An antibody Fv against a Paenibacillus DUF3006 protein

The surface this antibody covers on its target, a DUF3006 domain-containing protein from Paenibacillus, is made mostly of beta strands, with adjoining loops and a short stretch of helix. It presents a mixture of acidic and hydrophobic side chains. The structures and binding effects described here are a model's predictions, plausible guesses that have not been measured.

The target sequence is: MIRGVIELFECDIATIKVDDHTIEYPKHLLPIDAQVGDIVLIEGNKITLDKEATDAYKREADEAGRTEV

The starting Fv is: VH: QVQLVQSGAELKKPGSSVKVSCKASGYTFTDYYMNWVKQAPGQGLEWIGRIRPRYDITHYNQDFKDKATLTVDKSTNTAYMELSSLRSEDTAVYYCARGPGFVFDDWGQGTLVTVSS VL: DIQMTQSPSTLSASVGDRVTITCKASENILILLSWYQQKPGKAPKLLIYGAYILQTGVPSRFSGSGSGTDFTLTISSLQPDDFATYYCGQNYIGAFTFGQGTKVEVK

Co-folded model of the target and the binder:
């Protein structure tokens, strides 16, 4: 199982950040409501959105930005 | 229709350089990576690198970092690959290929570069 | 770098045969594999991406399967137009890499 964050859509390709690198995944295999910034869980050809983890990730990113300023 | 039209065949001497062009039409040039692929005579395919035209961001295969230079001209929707310090093993057909990421959905017709004394 | 190994290197077949070509990755690449067809003197043509997604305009006799490290391209009933060389390629991490190719030729 791989956890990642959607960074970009380009045609039928989603760029997903996984740890310290990115992968390019077919966009139409993502849930139809997937958006840039969403956390996804990838296991083979099964992909799910984690809305609660997405909200938590956004919260942590906001705290990190405030810390660095 | 998407079209990628490459420049014509080149006959070069060892030690010289060559610049191959790939003119794109039928799509928004700045929205897609342009990739370059080498195929030596009787051999398979080898990825050289790619360029994102909107930002001039390049990615090179390590084996080609010191051999190939990728550029674009956004005003003419043309991608370029320059090969330096040509040697006989650089003799190949070179393709440009459009792709979102590494999915190469449209290809140029190929450019034969021959390096001979 | 991720290495892609195709088998067989050459395959002799007749029109109407079911043809199976395999591609093995040295590491888990999920489903991030594409298949290309190339005829002599012509550029490669994308057949399949995402391991099993058929590119627009490609005949339905072509299909792909697999995930992780083991992938298969199948031609359900070989046609005269299908004699060609087939390449797999991975787009998971880093530089794109191709398999060495599988030539499908007349038996």
């Amino acid at each position: 199982m791989i956890r990642g964050v959607i960074e970009l859509f380009e045609c039928d390709i989603a760029t997903i950040k996984v740890d310290d690198h990115t992968i390019e995944y077919p966009k139409h295999l993502l849930p139809i409501d997937a958006q840039v910034g969403d956390i996804v869980l990838i296991e083979g050809n099964k992909i799910t959105l984690d809305k609660e983890a997405t909200d938590a990730y956004k919260r942590e990113a906001d705290e990190a930005g405030r810390t660095e300023v | 229709q998407v079209q990628l039209v490459q420049s014509g065949a080149e006959l070069k001497k060892p030690g010289s350089s060559v610049k191959v062009s790939c003119k794109a039409s039928g799509y928004t040039f700045t929205d897609y990576y342009m990739n370059w692929v080498k195929q030596a005579p009787g051999q398979g395919l080898e990825w050289i690198g790619r360029i994102r035209p909107r930002y001039d961001i390049t990615h090179y295969n390590q084996d080609f970092k010191d051999k190939a230079t990728l550029t674009v001209d956004k005003s003419t929707n043309t991608a370029y690959m320059e090969l330096s310090s040509l040697r006989s093993e650089d003799t190949a057909v070179y393709y440009c290929a459009r792709g979102p990421g590494f999915v190469f959905d449209d290809w140029g017709q190929g450019t034969l570069v021959t390096v001979s004394s | 770098d991720i290495q892609m190994t195709q088998s067989p290197s050459t395959l002799s077949a007749s029109v109407g045969d079911r043809v199976t070509i395999t591609c093995k990755a040295s590491e888990n690449i999920l489903i991030l594999l594409s298949w290309y067809q190339q005829k002599p003197g012509k550029a490669p043509k994308l057949l399949i991406y995402g391991a099993y997604i058929l590119q627009t305009g490609v005949p339905s006799r072509f299909s792909g399967s697999g995930s992780g490290t083991d992938f298969t391209l199948t031609i359900s009933s070989l046609q005269p137009d299908d004699f060609a060389t087939y390449y797999c390629g991975q787009n998971y991490i880093g530089a794109f890499t191709f398999g060495q190719g599988t030539k499908v030729e007349v038996k």

Numbering is sequential along each chain and follows no antibody scheme. Antibody residues are marked heavy or light, and all others belong to the target. Each step is compared with the baseline, the best design up to that point.

Step 1 combines heavy Y33L and G101M with light L32N and Y52F. Heavy Tyr33 and Gly101 only graze the target's Glu24, while light Leu32 rests on Tyr25 and light Tyr52 on Leu29 and Asn45. For this binder, the combination is predicted to hinder binding severely. The variant has no reliable docked position. Putting a polar asparagine against Tyr25 could be costly, but any of the four substitutions may be responsible.

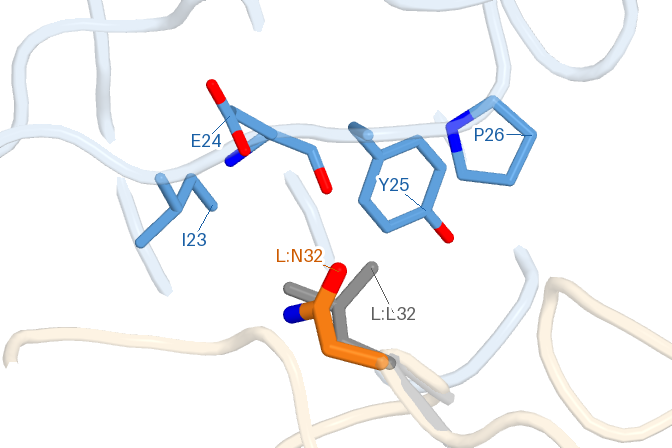
Light L32N, laid onto the earlier design's pose near target Ile23, Glu24, Tyr25 and Pro26, with the old side chain gray, the new one orange and the target residues blue. Each close-up shows one of several predicted models, with close polar atoms joined by dashes; some don't hold up in repeat predictions, and the text doesn't count them.

Step 2 pairs light L32T with light Y49Q. Light Leu32 lies against Tyr25, and light Tyr49, a framework residue, hydrogen-bonds to Asp12 and leans on His28. The predicted effect, relative to the baseline, is to reduce binding. Again the model cannot place the antibody with confidence. Both substitutions remove nonpolar surface, which this patch probably needs.

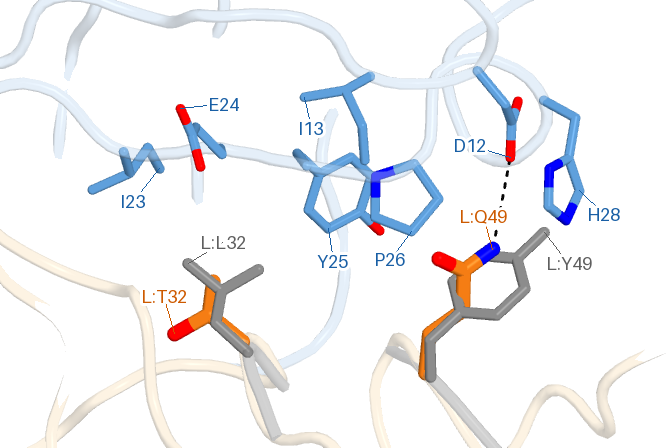
Light Y49Q and L32T, with target residues including Asp12, Tyr25 and His28.

Step 3 makes heavy D31E and light I93R. Heavy Asp31 brushes Glu10, and light Ile93, in CDR-L3, sits against His21. In this model, the pair appears to leave the antibody better at binding, and it becomes the baseline. Heavy Glu31 only skims Cys11, light Arg93 keeps the His21 contact, and light Tyr92 now reaches Ile2. Arginine may suit the acidic surroundings, though these contacts do not settle which substitution matters.

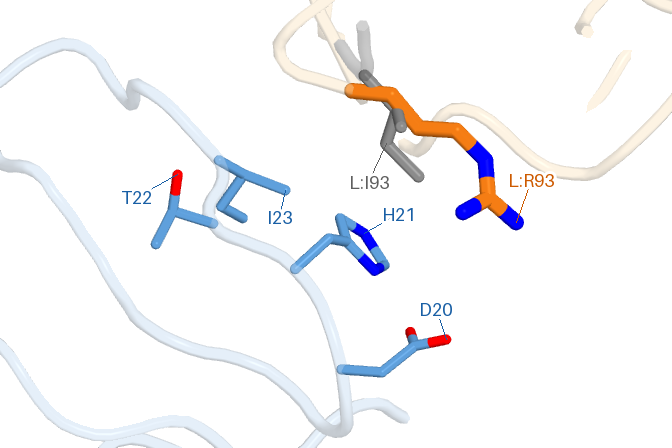
Light I93R beside target Asp20, His21, Thr22 and Ile23.

Step 4 tries heavy Y55W and light I53R. Heavy Tyr55 has no consistent partner at this stage, and light Ile53, in CDR-L2, touches Leu29 on the helix. Next to the baseline, this variant is expected to bind worse. The tryptophan finds no partner either, while light Arg53 keeps Leu29 and adds packing and a hydrogen bond with His28. The added contacts do not explain the loss, although partly burying a charge could contribute.

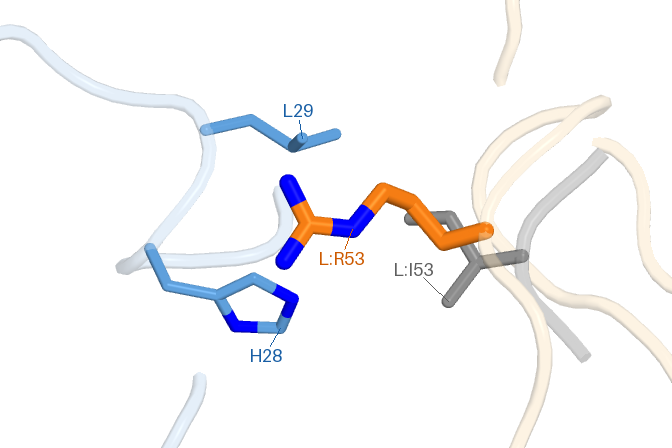
Light I53R with target His28 and Leu29.

Step 5 is a single substitution in CDR-H3, heavy F102Y, where the phenylalanine lies against Glu24. For this binder, it is predicted to help binding, and it is carried forward. Heavy Tyr102 hydrogen-bonds to Asp12 and packs against Asp12, Ile13 and Pro26. Light Tyr49 gains a hydrogen bond to His28 and light Ser67 meets Gly44, while heavy Tyr32 leaves Cys11 and light Tyr92 leaves Ile2. The benefit in this background may come from the hydroxyl's own bond or from the wider resettling.

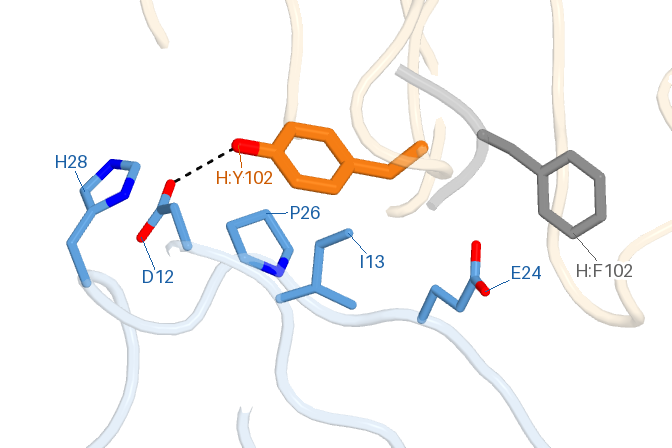
Heavy F102Y among target Asp12, Ile13, Glu24, Pro26 and His28.

Step 6 brings together heavy R52Y and R54T with light L30F and I31L. In CDR-H2, heavy Arg52 forms a salt bridge with Glu10, which heavy Arg54 just reaches. In CDR-L1, light Leu30 touches Ile2 and Ile42, and light Ile31 touches Tyr25 and Asn45. The computed effect is to reduce binding sharply, and no dependable pose emerges. Removing two positive charges beside Glu10 is a likely cause, but the reshaped light-chain side chains may share the blame.

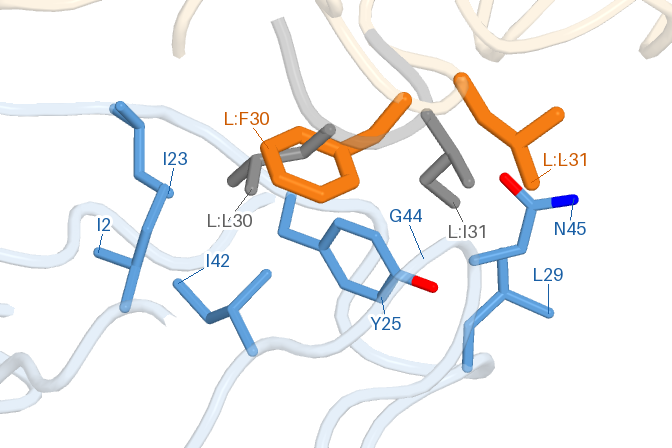
Light L30F and I31L, with target residues including Ile2, Tyr25, Ile42 and Asn45.

Step 7 makes light Y92F and R93D. Light Tyr92 covers His21 and Ile23, and light Arg93 also lies on His21. In this model, the pair appears to leave the antibody worse at binding. Both positions lose His21: the phenylalanine keeps only Ile23, and the aspartate makes a glancing contact with Thr22. A short, negative side chain is probably a poor neighbour for the target's Asp20.

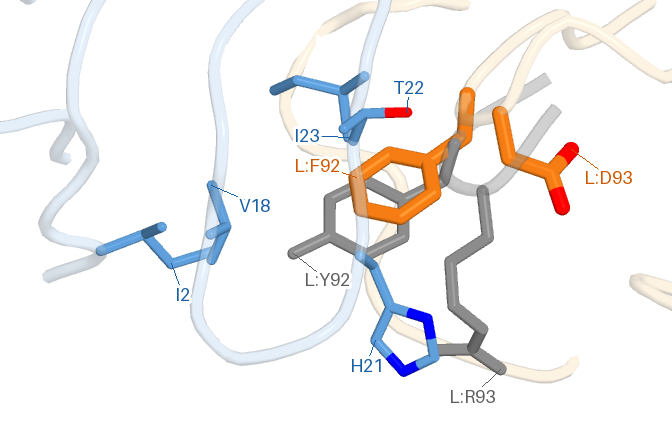
Light Y92F and R93D, with target residues including His21, Thr22 and Ile23.

Step 8 introduces heavy V103S in CDR-H3 and light G94Q in CDR-L3. Neither original residue has a lasting contact with the target. Next to the baseline, the variant is predicted to bind better, and both substitutions are kept. Heavy Ser103 still makes no steady contact, but light Gln94 hydrogen-bonds to Thr22 and rests against Glu24. A polar side chain reaching a previously unused part of the strand is the natural explanation, though an indirect effect of the serine remains possible.

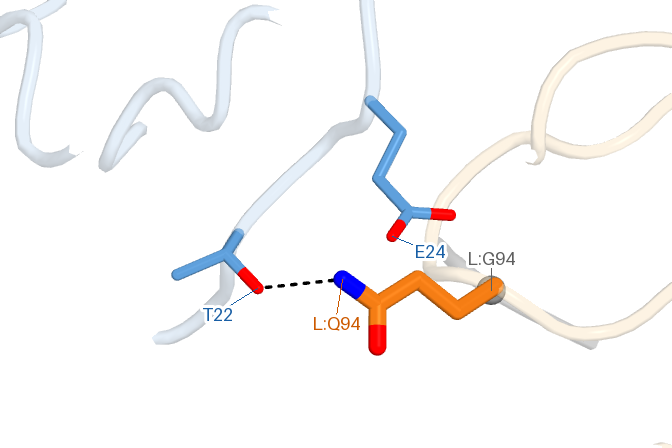
Light G94Q with target Thr22 and Glu24.

Step 9 tries heavy R54W and light L30F. Heavy Arg54 by now forms a salt bridge with Glu10, and light Leu30 sits against Ile2 and Ile42. For this binder, the pair is predicted to hinder binding. The tryptophan loses hold of the target, light Phe30 adds Ile23 to the leucine's partners, and light Gln94 loses its bond to Thr22. The extra hydrophobic contact apparently cannot repay the lost polar ones, and the ring may itself be too bulky.

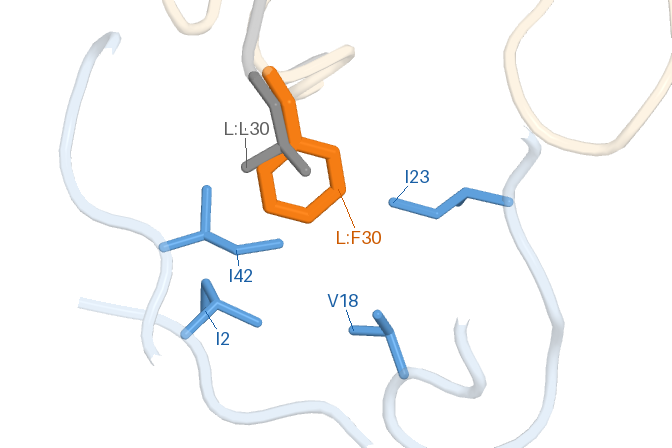
Light L30F among target Ile2, Val18, Ile23 and Ile42.

Step 10 combines heavy E31D, Y33F and F104L with light L30I. Heavy Glu31 touches Cys11, heavy Tyr33 packs against and hydrogen-bonds to Glu24, heavy Phe104 has no regular target partner, and light Leu30 meets Ile2 and Ile42. The modelled effect is to improve binding, making this the new baseline. Heavy Asp31, the starting residue restored, keeps Cys11, and heavy Phe33 stays on Glu24 without the hydrogen bond. Heavy Leu104 remains unengaged, while light Ile30 trades Ile2 for Tyr25. Heavy Tyr102 gains contact with Glu24 and a bond to the Asp12 backbone, and light Tyr92 now bonds to His21 through its own backbone. Heavy Arg52 loses packing against Glu10 but keeps the salt bridge. This looks like a general adjustment of fit that cannot be assigned to one substitution.

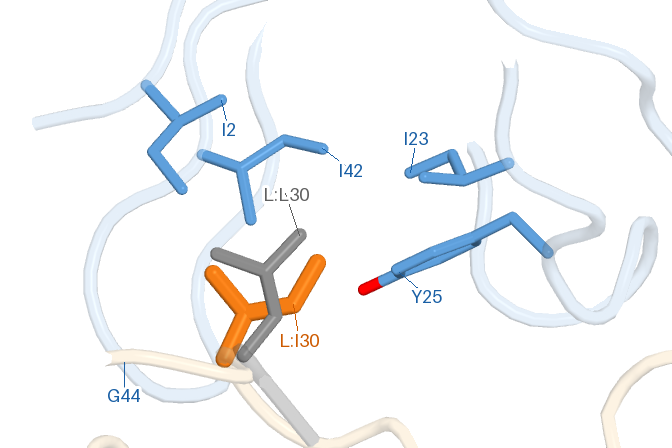
Light L30I, with target residues including Ile2, Tyr25 and Ile42.

Step 11 makes light I31F and R93K. Light Ile31 lies on Tyr25 and Asn45. Light Arg93 now forms a salt bridge with Asp20, as well as packing against His21 and hydrogen-bonding to it. In this model, the pair appears to leave the antibody much worse at binding. The phenylalanine adds Gly44 and Ile47, but the lysine retains only the His21 packing. Heavy Tyr102 loses its bond to Asp12, light Ile30 leaves Tyr25, and light Tyr49 leaves His28. The larger ring may push the interface out of position, while lysine seems unable to reproduce arginine's polar contacts.

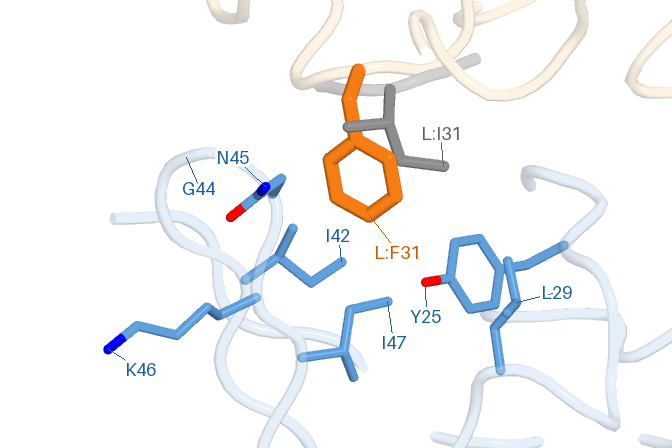
Light I31F, with target residues including Tyr25, Gly44, Asn45 and Ile47.

Step 12 pairs heavy R52L with light Q94G. The arginine is salt-bridged to Glu10, and the glutamine is hydrogen-bonded to Thr22. Next to the baseline, the variant is computed to bind worse. Heavy Leu52 hardly reaches Glu10, and light Gly94 only brushes Glu24. Light Tyr92 gains a bond to His21, but heavy Phe33 and Tyr55 lose packing and heavy Tyr102 loses its bond to Asp12. The two polar interactions probably help hold their neighbours in place, though their shares cannot be separated.

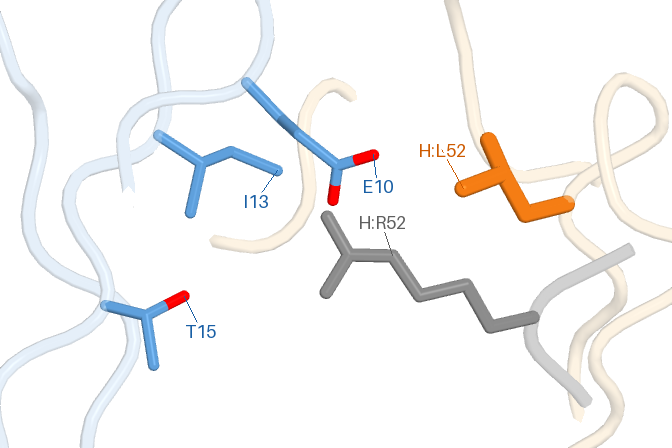
Heavy R52L with target Glu10, Ile13 and Thr15.

Step 13 tries heavy Y102F and light I30L. Heavy Tyr102 bonds to the Asp12 backbone and lies along Glu24, Tyr25 and Pro26, while light Ile30 touches Tyr25 and Ile42. For this binder, the pair is predicted to be about neutral, so the baseline stands. The phenylalanine keeps the ring's packing without the hydrogen bond, and the leucine moves from Tyr25 back to Ile2. The hydroxyl favored in step 5 seems dispensable here, perhaps because the ring is now well seated without it.

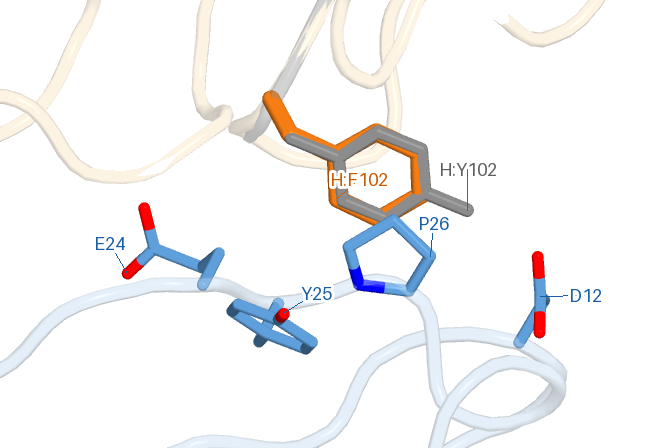
Heavy Y102F with target Asp12, Glu24, Tyr25 and Pro26.

Step 14 makes light R93S alone, replacing the arginine that engages Asp20 and His21. The predicted effect, relative to the baseline, is to reduce binding. Serine makes only faint contact with His21, and both the salt bridge and the hydrogen bond are gone. With nothing else changed, this is the clearest sign that arginine's reach and charged guanidinium group matter here.

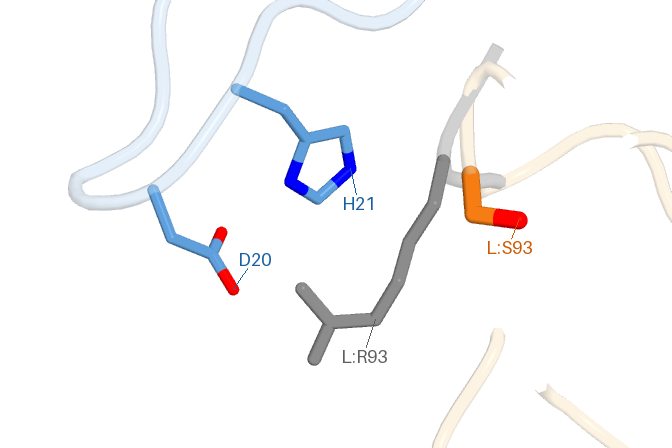
Light R93S beside target Asp20 and His21.

Step 15 combines light I30L and F96W. Light Ile30 rests on Tyr25 and Ile42, and light Phe96, in CDR-L3, has no persistent target contact. In this model, the pair appears to leave binding about where it was, and neither substitution is kept. The leucine again takes Ile2 and Ile42, and the tryptophan finds no partner. Either aliphatic residue seems to serve at light position 30.

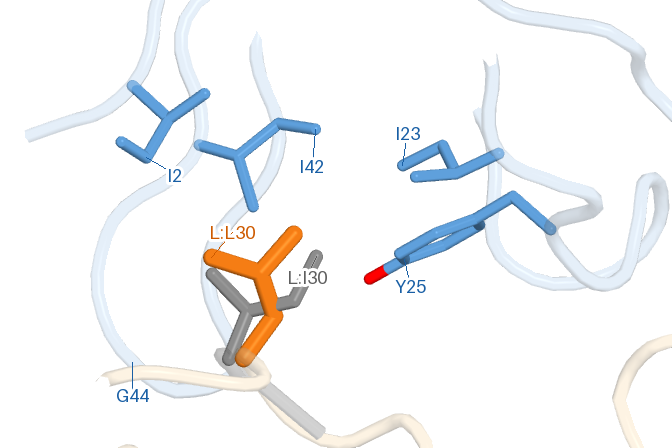
Light I30L, with target residues including Ile2, Tyr25 and Ile42.

Step 16 makes light Y49E and Y92N. Light Tyr49 lies against Pro26 and His28, and light Tyr92 covers His21 and Ile23 while its backbone bonds to His21. Next to the baseline, this variant is expected to bind far worse. The model finds no convincing placement for it. Losing two aromatic contacts and adding negative charge against an acidic target are both plausible causes.

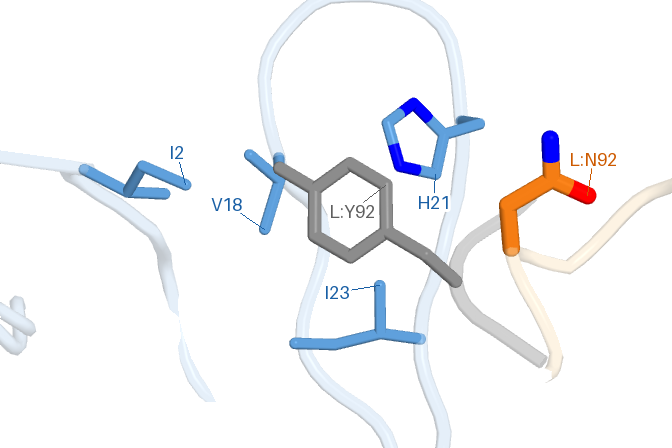
Light Y92N, laid onto the earlier design's pose near target Ile2, Val18, His21 and Ile23.

The best design overall is the one from step 10, which has a confidently modelled interface and is predicted to bind far better than the start. It carries heavy Y33F, F102Y, V103S and F104L, with light L30I, I93R and G94Q.

Its sequence is: VH: QVQLVQSGAELKKPGSSVKVSCKASGYTFTDYFMNWVKQAPGQGLEWIGRIRPRYDITHYNQDFKDKATLTVDKSTNTAYMELSSLRSEDTAVYYCARGPGYSLDDWGQGTLVTVSS VL: DIQMTQSPSTLSASVGDRVTITCKASENIIILLSWYQQKPGKAPKLLIYGAYILQTGVPSRFSGSGSGTDFTLTISSLQPDDFATYYCGQNYRQAFTFGQGTKVEVK

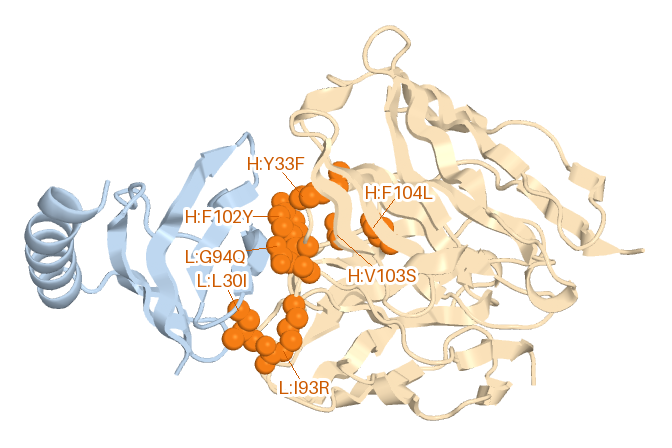
The whole final complex, with the target pale blue, the antibody pale orange and the side chains that differ from the start as orange spheres.

The predictions favor a binder that meets this target's acidic residues with well-placed arginines: heavy Arg52 and Arg54 at Glu10, and light Arg93 at Asp20 and His21. Only the last was tested alone, and heavy Arg50, which pairs with Glu24, was never varied. A polar side chain long enough to reach Thr22, such as light Gln94, also appears useful.

Over the hydrophobic patch around Ile23, Tyr25 and Ile42, the predictions favor medium-sized aliphatic residues at light positions 30, 31 and 32, with another at light 53 against Leu29. They favor aromatic rings at light 49 against Pro26 and His28, at light 92 against His21 and Ile23, and at heavy 33 and 102 around Glu24, with the value of the hydroxyl at heavy 102 depending on context.

They argue against removing the salt-bridging arginines, putting polar or acidic residues at the packing positions, and introducing phenylalanine at light 30 or 31, although most of that evidence comes from combined substitutions. Extra contacts at one residue are a poor guide, since several variants gain them and are still predicted to bind worse.